Antibody Fv variants against a ubiquitin-like domain-containing protein from Osteoglossocephalai

Target sequence: KGTTSVKTLAEYGVRSGSTVIVLVTEPGPIQVFLKTVNGTIHTYEITPGETVSEFKRKVFNKERVAVDQQRLIYEGRQMEDGKKLEDYDVTNESTIFLTLRLRGG

Starting Fv, with the heavy chain (HC) and light chain (LC) each numbered sequentially: VH: QVQLVQSGAEVKKPGASVKVSCKASGYGVVLLDVNWVRQAPGQGLEWMGDIDANDGDTQYDKKFQGRVTMTRDTSISTAYMELSRLRSDDTAVYYCARLVVLVRSLELASVWGQGTTVTVSS VL: DIQMTQSPSFLSASVGDRVTITCRASQGINLLVAWYQQKPEKAPKRLIYANSNLQSGVPSRFSGSGSGTEFTLTISSLQPEDFATYYCQQILFNPGTFGQGTKLEIK

Here is the predicted structure of the unmutated complex.
């Protein structure tokens, strides 16, 4: 299910006896930057909850680098296929590095 | 800065095995794929294989398949290359290398170990 | 395996010269070539990654270009510290084959 941004009740000024209507919305897509090994930066749109595996497929479609060759680095961490981008605290306008591993022959 | 420090020189007899270690150190070290490359005296560079730092998956040049084993111990940031059934033509300097080292979020670099000389002689 | 054939094997040049080293792949490698410099008794240093991407700290006199199966490393104005052995490497498929090397010496 989508995640939401929820502010504290104190931030809204809620008092004892108030009726509170909470609108829970799904997070919208964000944009991230991919820096390729050639130094080119390309922009990608990331859907809420997107996995590293799903993102690698987007990279393959645009950059034509095979998924098994892709190594994605964000803030000093190599991103694992079984995780979500959000597990690495990827946010709007984050820059992810694309590096390469030799393809199996 | 990031450094790769390899174990010391080795002298081995034909038929023996050698295991070379490669320890990563330095501020902000990220353990990434480790490549192993060797160089016989007076010769060029020869890629041997690599190991994925996260899951330990290996790729070997078919020339070494069956004789080489690459492993890592993430708890001490160390990779290992073991070569068995040594022959005199395995005499070489063996390098470990990490071909991606993040020095800044937008910069890439490579780091090589100092090399380990393995001499195979009777 | 993809063979990388480097030429020339040996090059004699003077400080200030423009030098070009060529590497030919036995099949297309999608611009996935790296170039290395190695000085005696030292580990190699990567100069160029993925055909033309100059690595941080490498002087701008070094450049890489090429397409298909033919790739070049160019030094636009040779400096005394550039005398070394140079290698290309294909970085597309296992095994990551190196060229045989080009030794660049002072004329």
């Amino acid at each position: 299910k989508g995640t939401t941004s929820v502010k504290t009740l104190a931030e809204y000024g809620v008092r004892s006896g108030s009726t509170v209507i909470v609108l829970v919305t799904e997070p919208g897509p964000i944009q991230v930057f991919l820096k390729t090994v050639n130094g080119t930066i390309h922009t990608y749109e990331i859907t809420p909850g997107e996995t590293v595996s799903e993102f690698k497929r987007k990279v393959f479609n645009k950059e034509r680098v095979a998924v098994d060759q892709q190594r994605l680095i964000y803030e000093g961490r190599q991103m694992e296929d079984g995780k979500k981008l959000e597990d690495y605290d990827v946010t709007n306008e984050s820059t992810i590095f694309l590096t390469l591993r030799l393809r199996g022959g | 800065q990031v450094q790769l420090v390899q174990s010391g020189a080795e002298v081995k007899k034909p038929g023996a095995s050698v295991k070379v270690s490669c320890k990563a150190s330095g501020y902000g070290v990220v353990l990434l794929d480790v490549n192993w490359v060797r160089q016989a005296p007076g010769q060029g560079l020869e890629w041997m294989g690599d190991i994925d730092a996260n899951d330990g998956d290996t790729q070997y040049d078919k020339k070494f398949q069956g004789r080489v084993t690459m492993t890592r111990d993430t708890s001490i940031s160390t990779a290992y290359m073991e070569l068995s059934r040594l022959r005199s033509d395995d005499t070489a300097v063996y390098y470990c290398a990490r071909l991606v080292v993040l020095v800044r979020s937008l910069e890439l670099a490579s780091v090589w170990g100092q090399g380990t000389t393995v001499t195979v002689s009777s | 395996d993809i063979q990388m054939t480097q030429s020339p094997s040996f090059l004699s040049a003077s400080v200030g010269d423009r030098v070009t080293i060529t590497c030919r792949a036995s099949q297309g490698i999608n611009l996935l070539v790296a170039w290395y410099q190695q000085k005696p008794e030292k580990a190699p240093k990567r100069l160029i990654y993925a055909n033309s991407n100059l690595q941080s700290g490498v002087p701008s006199r070094f450049s890489g270009s090429g397409s298909g199966t033919e790739f070049t490393l160019t030094i636009s104005s040779l400096q005394p510290e550039d005398f070394a052995t140079y290698y290309c490497q294909q970085i597309l498929f296992n095994p990551g084959t190196f060229g045989q090397g080009t030794k660049l010496e002072i004329k």

Every complex described here is a computed model, and every binding outcome is predicted from such models rather than measured.

Mutant 1. Changing LC asparagine 94 to leucine, in CDR-L3, is predicted to be strongly beneficial relative to the starting design. LC Asn94 makes a backbone-to-backbone hydrogen bond with target Arg103, whereas the leucine only grazes that residue. Elsewhere, HC Val101 gains packing against target Phe97, while HC Asp33 loses its salt bridge to target Arg101 and HC Val100 and Leu102 lose packing contacts. These shifts do not readily explain so large a gain. The mutant becomes the incumbent, the design on which the next change is made.

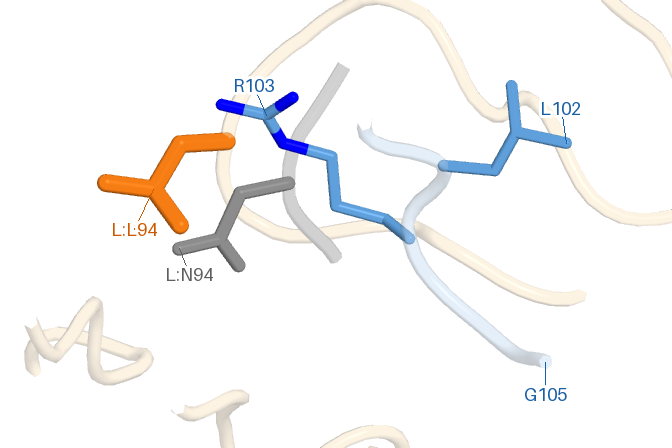
LC asparagine 94 to leucine, with the old side chain in gray, the new one in orange, and target Leu102, Arg103 and Gly105 in blue. The close-ups each come from a single predicted structure, whose polar contacts are dashed; the text counts only contacts that most of the models share.

Mutant 2. HC leucine 99 to asparagine, in CDR-H3, comes out ahead in the prediction. The leucine rests against Leu102 and Gly105 in the target's C-terminal tail; the asparagine instead hydrogen-bonds to the backbone of target Gly104. HC Trp112 also gains a hydrogen bond to the backbone of target Gly105, and the HC Ser105 backbone bonds to target Lys35. Glycine leaves its peptide groups accessible, so a small amide plausibly suits this site better than a hydrocarbon. The change is carried forward.

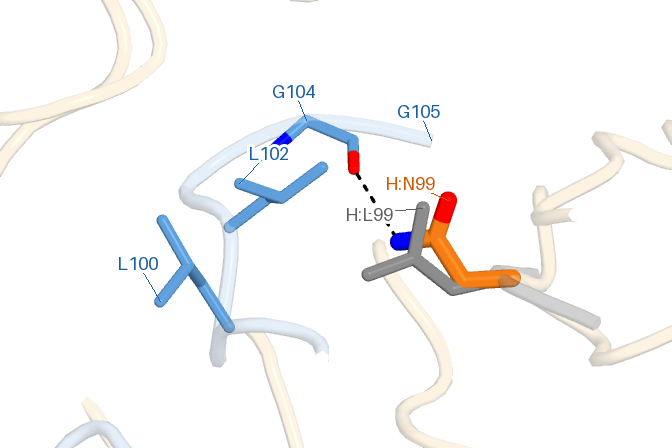
HC leucine 99 to asparagine, beside target Leu100, Leu102, Gly104 and Gly105.

Mutant 3. With LC glycine 96 changed to arginine, in CDR-L3, the design falls far behind the incumbent in the prediction. The glycine has little contact with target Arg103, but the new arginine lies against it, bringing positive charges together. HC Asp50 switches its salt bridge from target Arg101 to Arg103, and HC Trp47 loses its packing on the latter. Repulsion and crowding are likely causes, and the glycine stays.

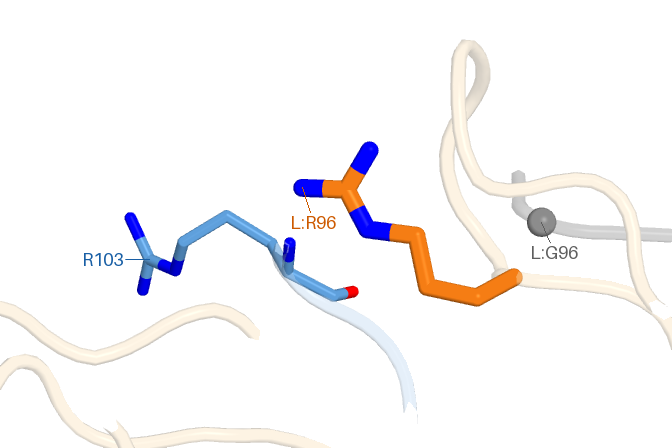
LC glycine 96 to arginine, with target Arg103.

Mutant 4. HC leucine 32 to phenylalanine, in CDR-H1, is predicted to be deleterious. In the incumbent, the leucine only brushes target Ile73, Gln78 and Thr99; the ring packs against all of them and target Arg71. However, HC Asn35 and Ala97 lose their packing on target Gly105. The closer local fit may come at the expense of the tail, a reminder to inspect the whole interface. The change is dropped.

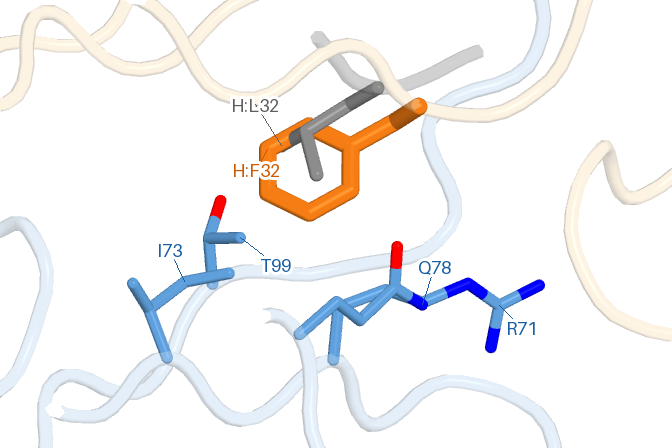
HC leucine 32 to phenylalanine, among target Arg71, Ile73, Gln78 and Thr99.

Mutant 5. At the same position, HC leucine 32 to arginine is predicted to be beneficial. The leucine's marginal contacts give way to packing against target Arg71, although the new positive charge sits near both that residue and target Lys56. Charge matching therefore cannot account for the result. The benefit may come from a resettling of CDR-H1: HC Val29 and Leu31 take over packing on target Gly76 and Ile73, respectively, from HC Val30, whose backbone now hydrogen-bonds to target Gln78. This mutant becomes the incumbent.

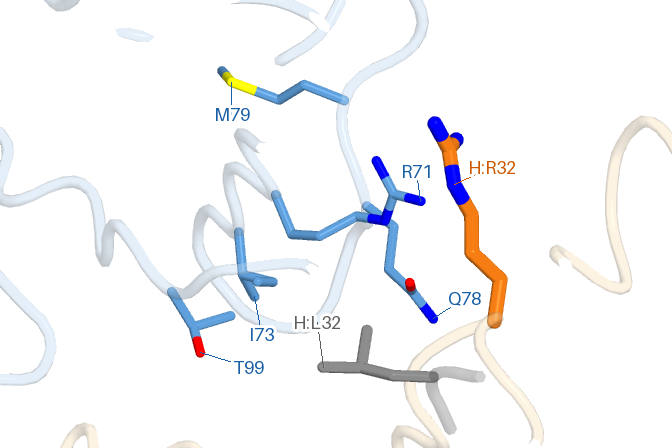
HC leucine 32 to arginine, with target Arg71, Ile73, Gln78, Met79 and Thr99.

Mutant 6. LC glutamine 89 to tryptophan, in CDR-L3, comes out far behind in the prediction. The glutamine hydrogen-bonds to the backbone of target Arg103, while the tryptophan makes only glancing contact with target Leu102 and Gly104. The bond from HC Asn35 to the target Gly104 backbone also disappears. The bulky indole appears to disrupt the polar contacts that hold the tail, and it is not kept.

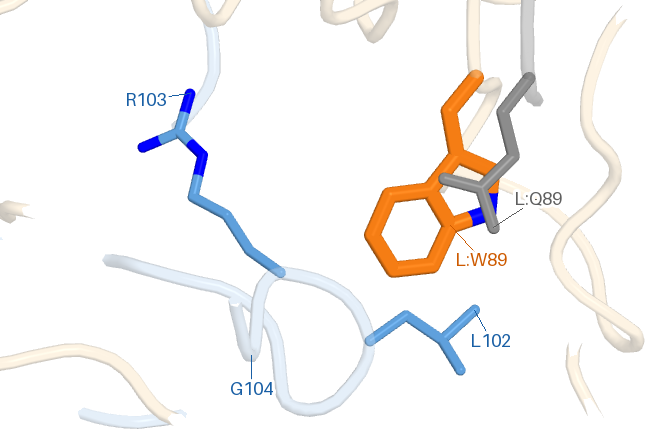
LC glutamine 89 to tryptophan, near target Leu102, Arg103 and Gly104.

Mutant 7. Changing LC phenylalanine 93 to tryptophan, in CDR-L3, is predicted to be neutral. Either ring scarcely reaches target Arg103, and no other contacts shift. With so little engagement, the target probably has little means of distinguishing these aromatics. The incumbent stands.

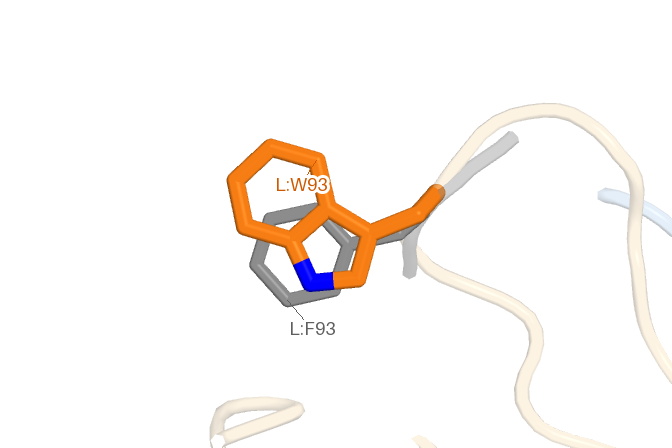
LC phenylalanine 93 to tryptophan, with no target residue close enough to be drawn.

Mutant 8. HC arginine 32 to tryptophan comes out about level with the incumbent in the prediction. Packing on target Arg71 is lost, along with the proximity of like charges. The tryptophan lies against target Gln78 and Glu80 instead, and its backbone hydrogen-bonds to that glutamine. The alternative contacts seem to be of similar value, which suggests that bulk alone does not explain the phenylalanine result here. HC Arg32 is retained.

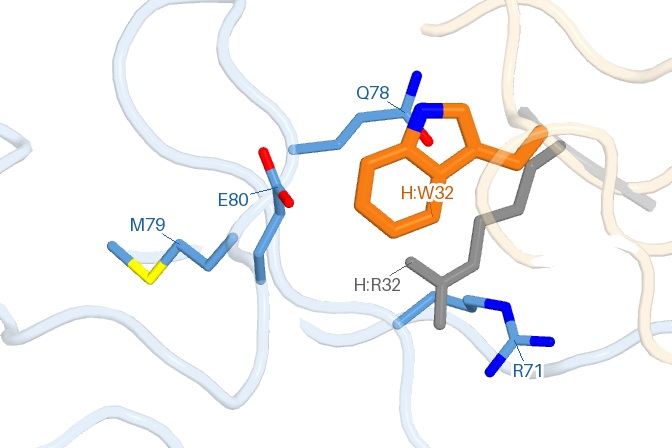
HC arginine 32 to tryptophan, alongside target Arg71, Gln78, Met79 and Glu80.

Mutant 9. HC aspartate 33 to tryptophan, in CDR-H1, is predicted to be strongly deleterious. In the incumbent, the aspartate forms salt bridges with target Arg71 and Arg101 and packs against the latter. The mutant cannot be placed reliably on the target, so its contacts are unknown. Replacing a carboxylate between arginines with a large neutral ring is a plausible cause, and the change is discarded.

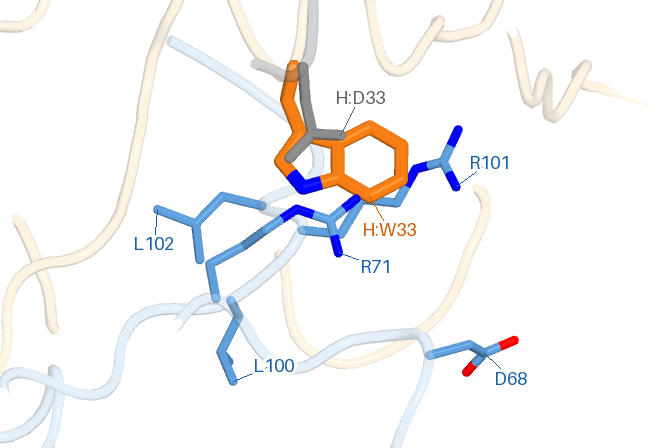
HC aspartate 33 to tryptophan, laid onto the earlier design's pose, with target Asp68, Arg71, Leu100, Arg101 and Leu102.

Mutant 10. Changing HC leucine 31 to phenylalanine, in CDR-H1, puts the design behind in the prediction. The ring keeps the leucine's packing on target Ile73 and Thr99 and extends to target Arg71 and Leu102. Although some contacts form elsewhere, HC Val29 comes off target Gly76, and HC Trp47 loses its hydrogen bond to the target Arg103 backbone. Accommodating the ring may displace useful interactions, and the leucine remains.

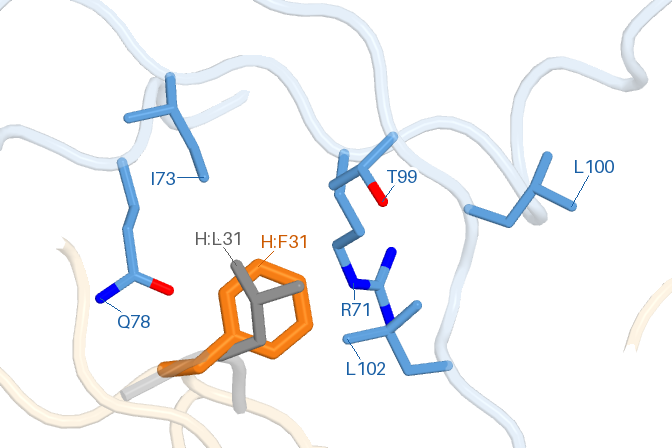
HC leucine 31 to phenylalanine, with target Arg71, Ile73, Thr99 and Leu102 among the residues shown.

Mutant 11. LC isoleucine 91 to tyrosine, in CDR-L3, is predicted to be deleterious. Both side chains pack against target Leu102, but only the isoleucine makes a backbone-to-backbone hydrogen bond with target Arg103. HC Trp47 and Gln59 also lose their hydrogen bonds to that arginine. The larger side chain may push the tail out of alignment even as it preserves the hydrophobic contact. The incumbent keeps its isoleucine.

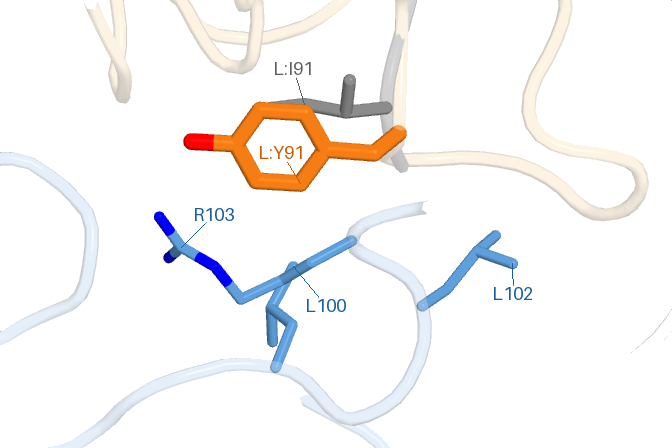
LC isoleucine 91 to tyrosine, next to target Leu100, Leu102 and Arg103.

Mutant 12. In the prediction, HC aspartate 33 to proline comes out far behind. The salt bridges to target Arg71 and Arg101 vanish, leaving only faint contact with the latter, and HC Leu31 loses its packing on target Thr99. Proline may also constrain the loop. Since side chains as different as proline and tryptophan fare similarly, the missing negative charge is the simplest shared explanation. HC Asp33 stays.

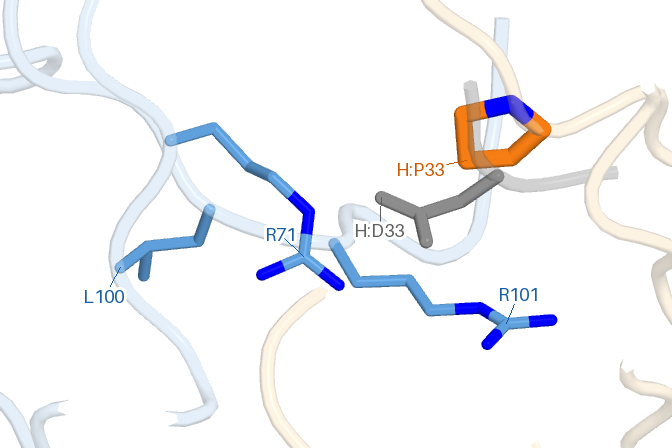
HC aspartate 33 to proline, with target Arg71, Leu100 and Arg101.

Mutant 13. HC leucine 108 to phenylalanine, in CDR-H3, is predicted to be highly deleterious. The leucine sits against target Phe97; the ring keeps this contact and adds target Thr99 and Leu102. Meanwhile, HC Leu31 loses target Thr99, HC Val29 loses target Gly76, and HC Trp47 no longer bonds to the target Arg103 backbone. Much as in mutant 10, extra volume seems to disturb an already fitted surface. The change is not kept.

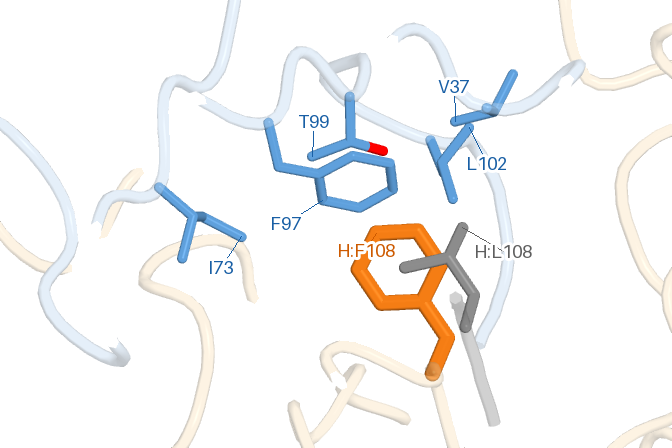
HC leucine 108 to phenylalanine, amid target Val37, Ile73, Phe97, Thr99 and Leu102.

Mutant 14. Changing HC asparagine 99 to glutamate leaves the design far behind in the prediction. The hydrogen bond to the target Gly104 backbone is lost, and the glutamate merely skims target Leu100 and Gly104. Several CDR-H1 contacts gained in mutant 5 also revert. Glutamate is longer and charged, and its carboxylate cannot donate a hydrogen bond, any of which could make it a poor partner for this backbone. The asparagine is retained.

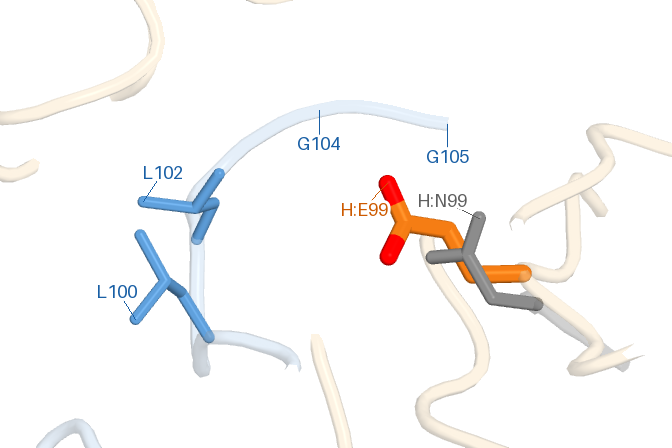
HC asparagine 99 to glutamate, beside target Leu100, Leu102, Gly104 and Gly105.

Mutant 15. LC glutamine 89 to histidine is predicted to be strongly deleterious. The glutamine's bond to the target Arg103 backbone gives way to slight contact with target Arg103 and Gly104, and HC Trp47 and Gln59 lose their bonds to the same arginine. Histidine and tryptophan can both form hydrogen bonds, so the preference for glutamine probably reflects the reach and flexibility of its side chain. The incumbent is unchanged.

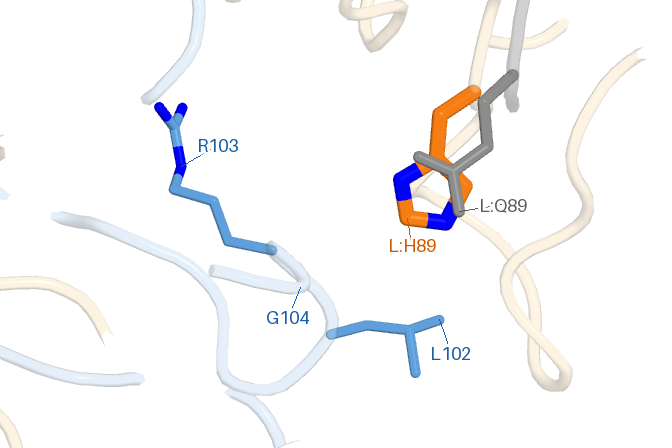
LC glutamine 89 to histidine, near target Leu102, Arg103 and Gly104.

The best design overall is mutant 5, which combines LC asparagine 94 to leucine, HC leucine 99 to asparagine and HC leucine 32 to arginine. It comes out far ahead of the start in the prediction, and its interface is modeled with confidence.

Final sequence: VH: QVQLVQSGAEVKKPGASVKVSCKASGYGVVLRDVNWVRQAPGQGLEWMGDIDANDGDTQYDKKFQGRVTMTRDTSISTAYMELSRLRSDDTAVYYCARNVVLVRSLELASVWGQGTTVTVSS VL: DIQMTQSPSFLSASVGDRVTITCRASQGINLLVAWYQQKPEKAPKRLIYANSNLQSGVPSRFSGSGSGTEFTLTISSLQPEDFATYYCQQILFLPGTFGQGTKLEIK

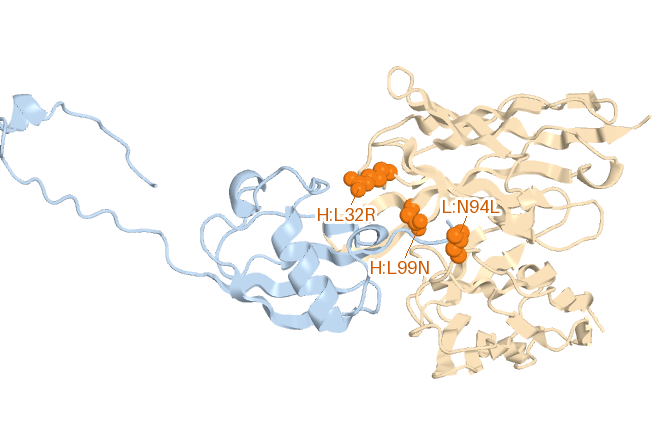
The whole final complex, with the target in pale blue, the binder in pale orange and the side chains that differ from the start as orange spheres.

Against this target, the predictions favor a binder that holds the backbone of the C-terminal tail through well-placed hydrogen bonds. They prefer asparagine at HC 99 over leucine or glutamate, glutamine at LC 89 over histidine or tryptophan, and isoleucine at LC 91 over tyrosine. HC Asn35, Trp47, Ser110 and Trp112 extend this network in the model. The predictions also favor an acidic partner for target Arg71 and Arg101. The evidence is strongest for HC Asp33, while HC Asp50, Asp52 and Asp57 supply further salt bridges that no mutant tests directly.

On the strand surface formed by target Ile73, Phe97 and Thr99, leucine is favored over phenylalanine at HC 31 and HC 108. Leucine is also preferred to asparagine at LC 94, for reasons the contacts leave unclear. There is more freedom at HC 32, where arginine and tryptophan do about equally well, and at LC 93, which accepts phenylalanine or tryptophan. The predictions argue against removing the charge at HC 33, placing arginine at LC 96 beside target Arg103, and adding rings that gain local packing while the binder loses contacts with the tail.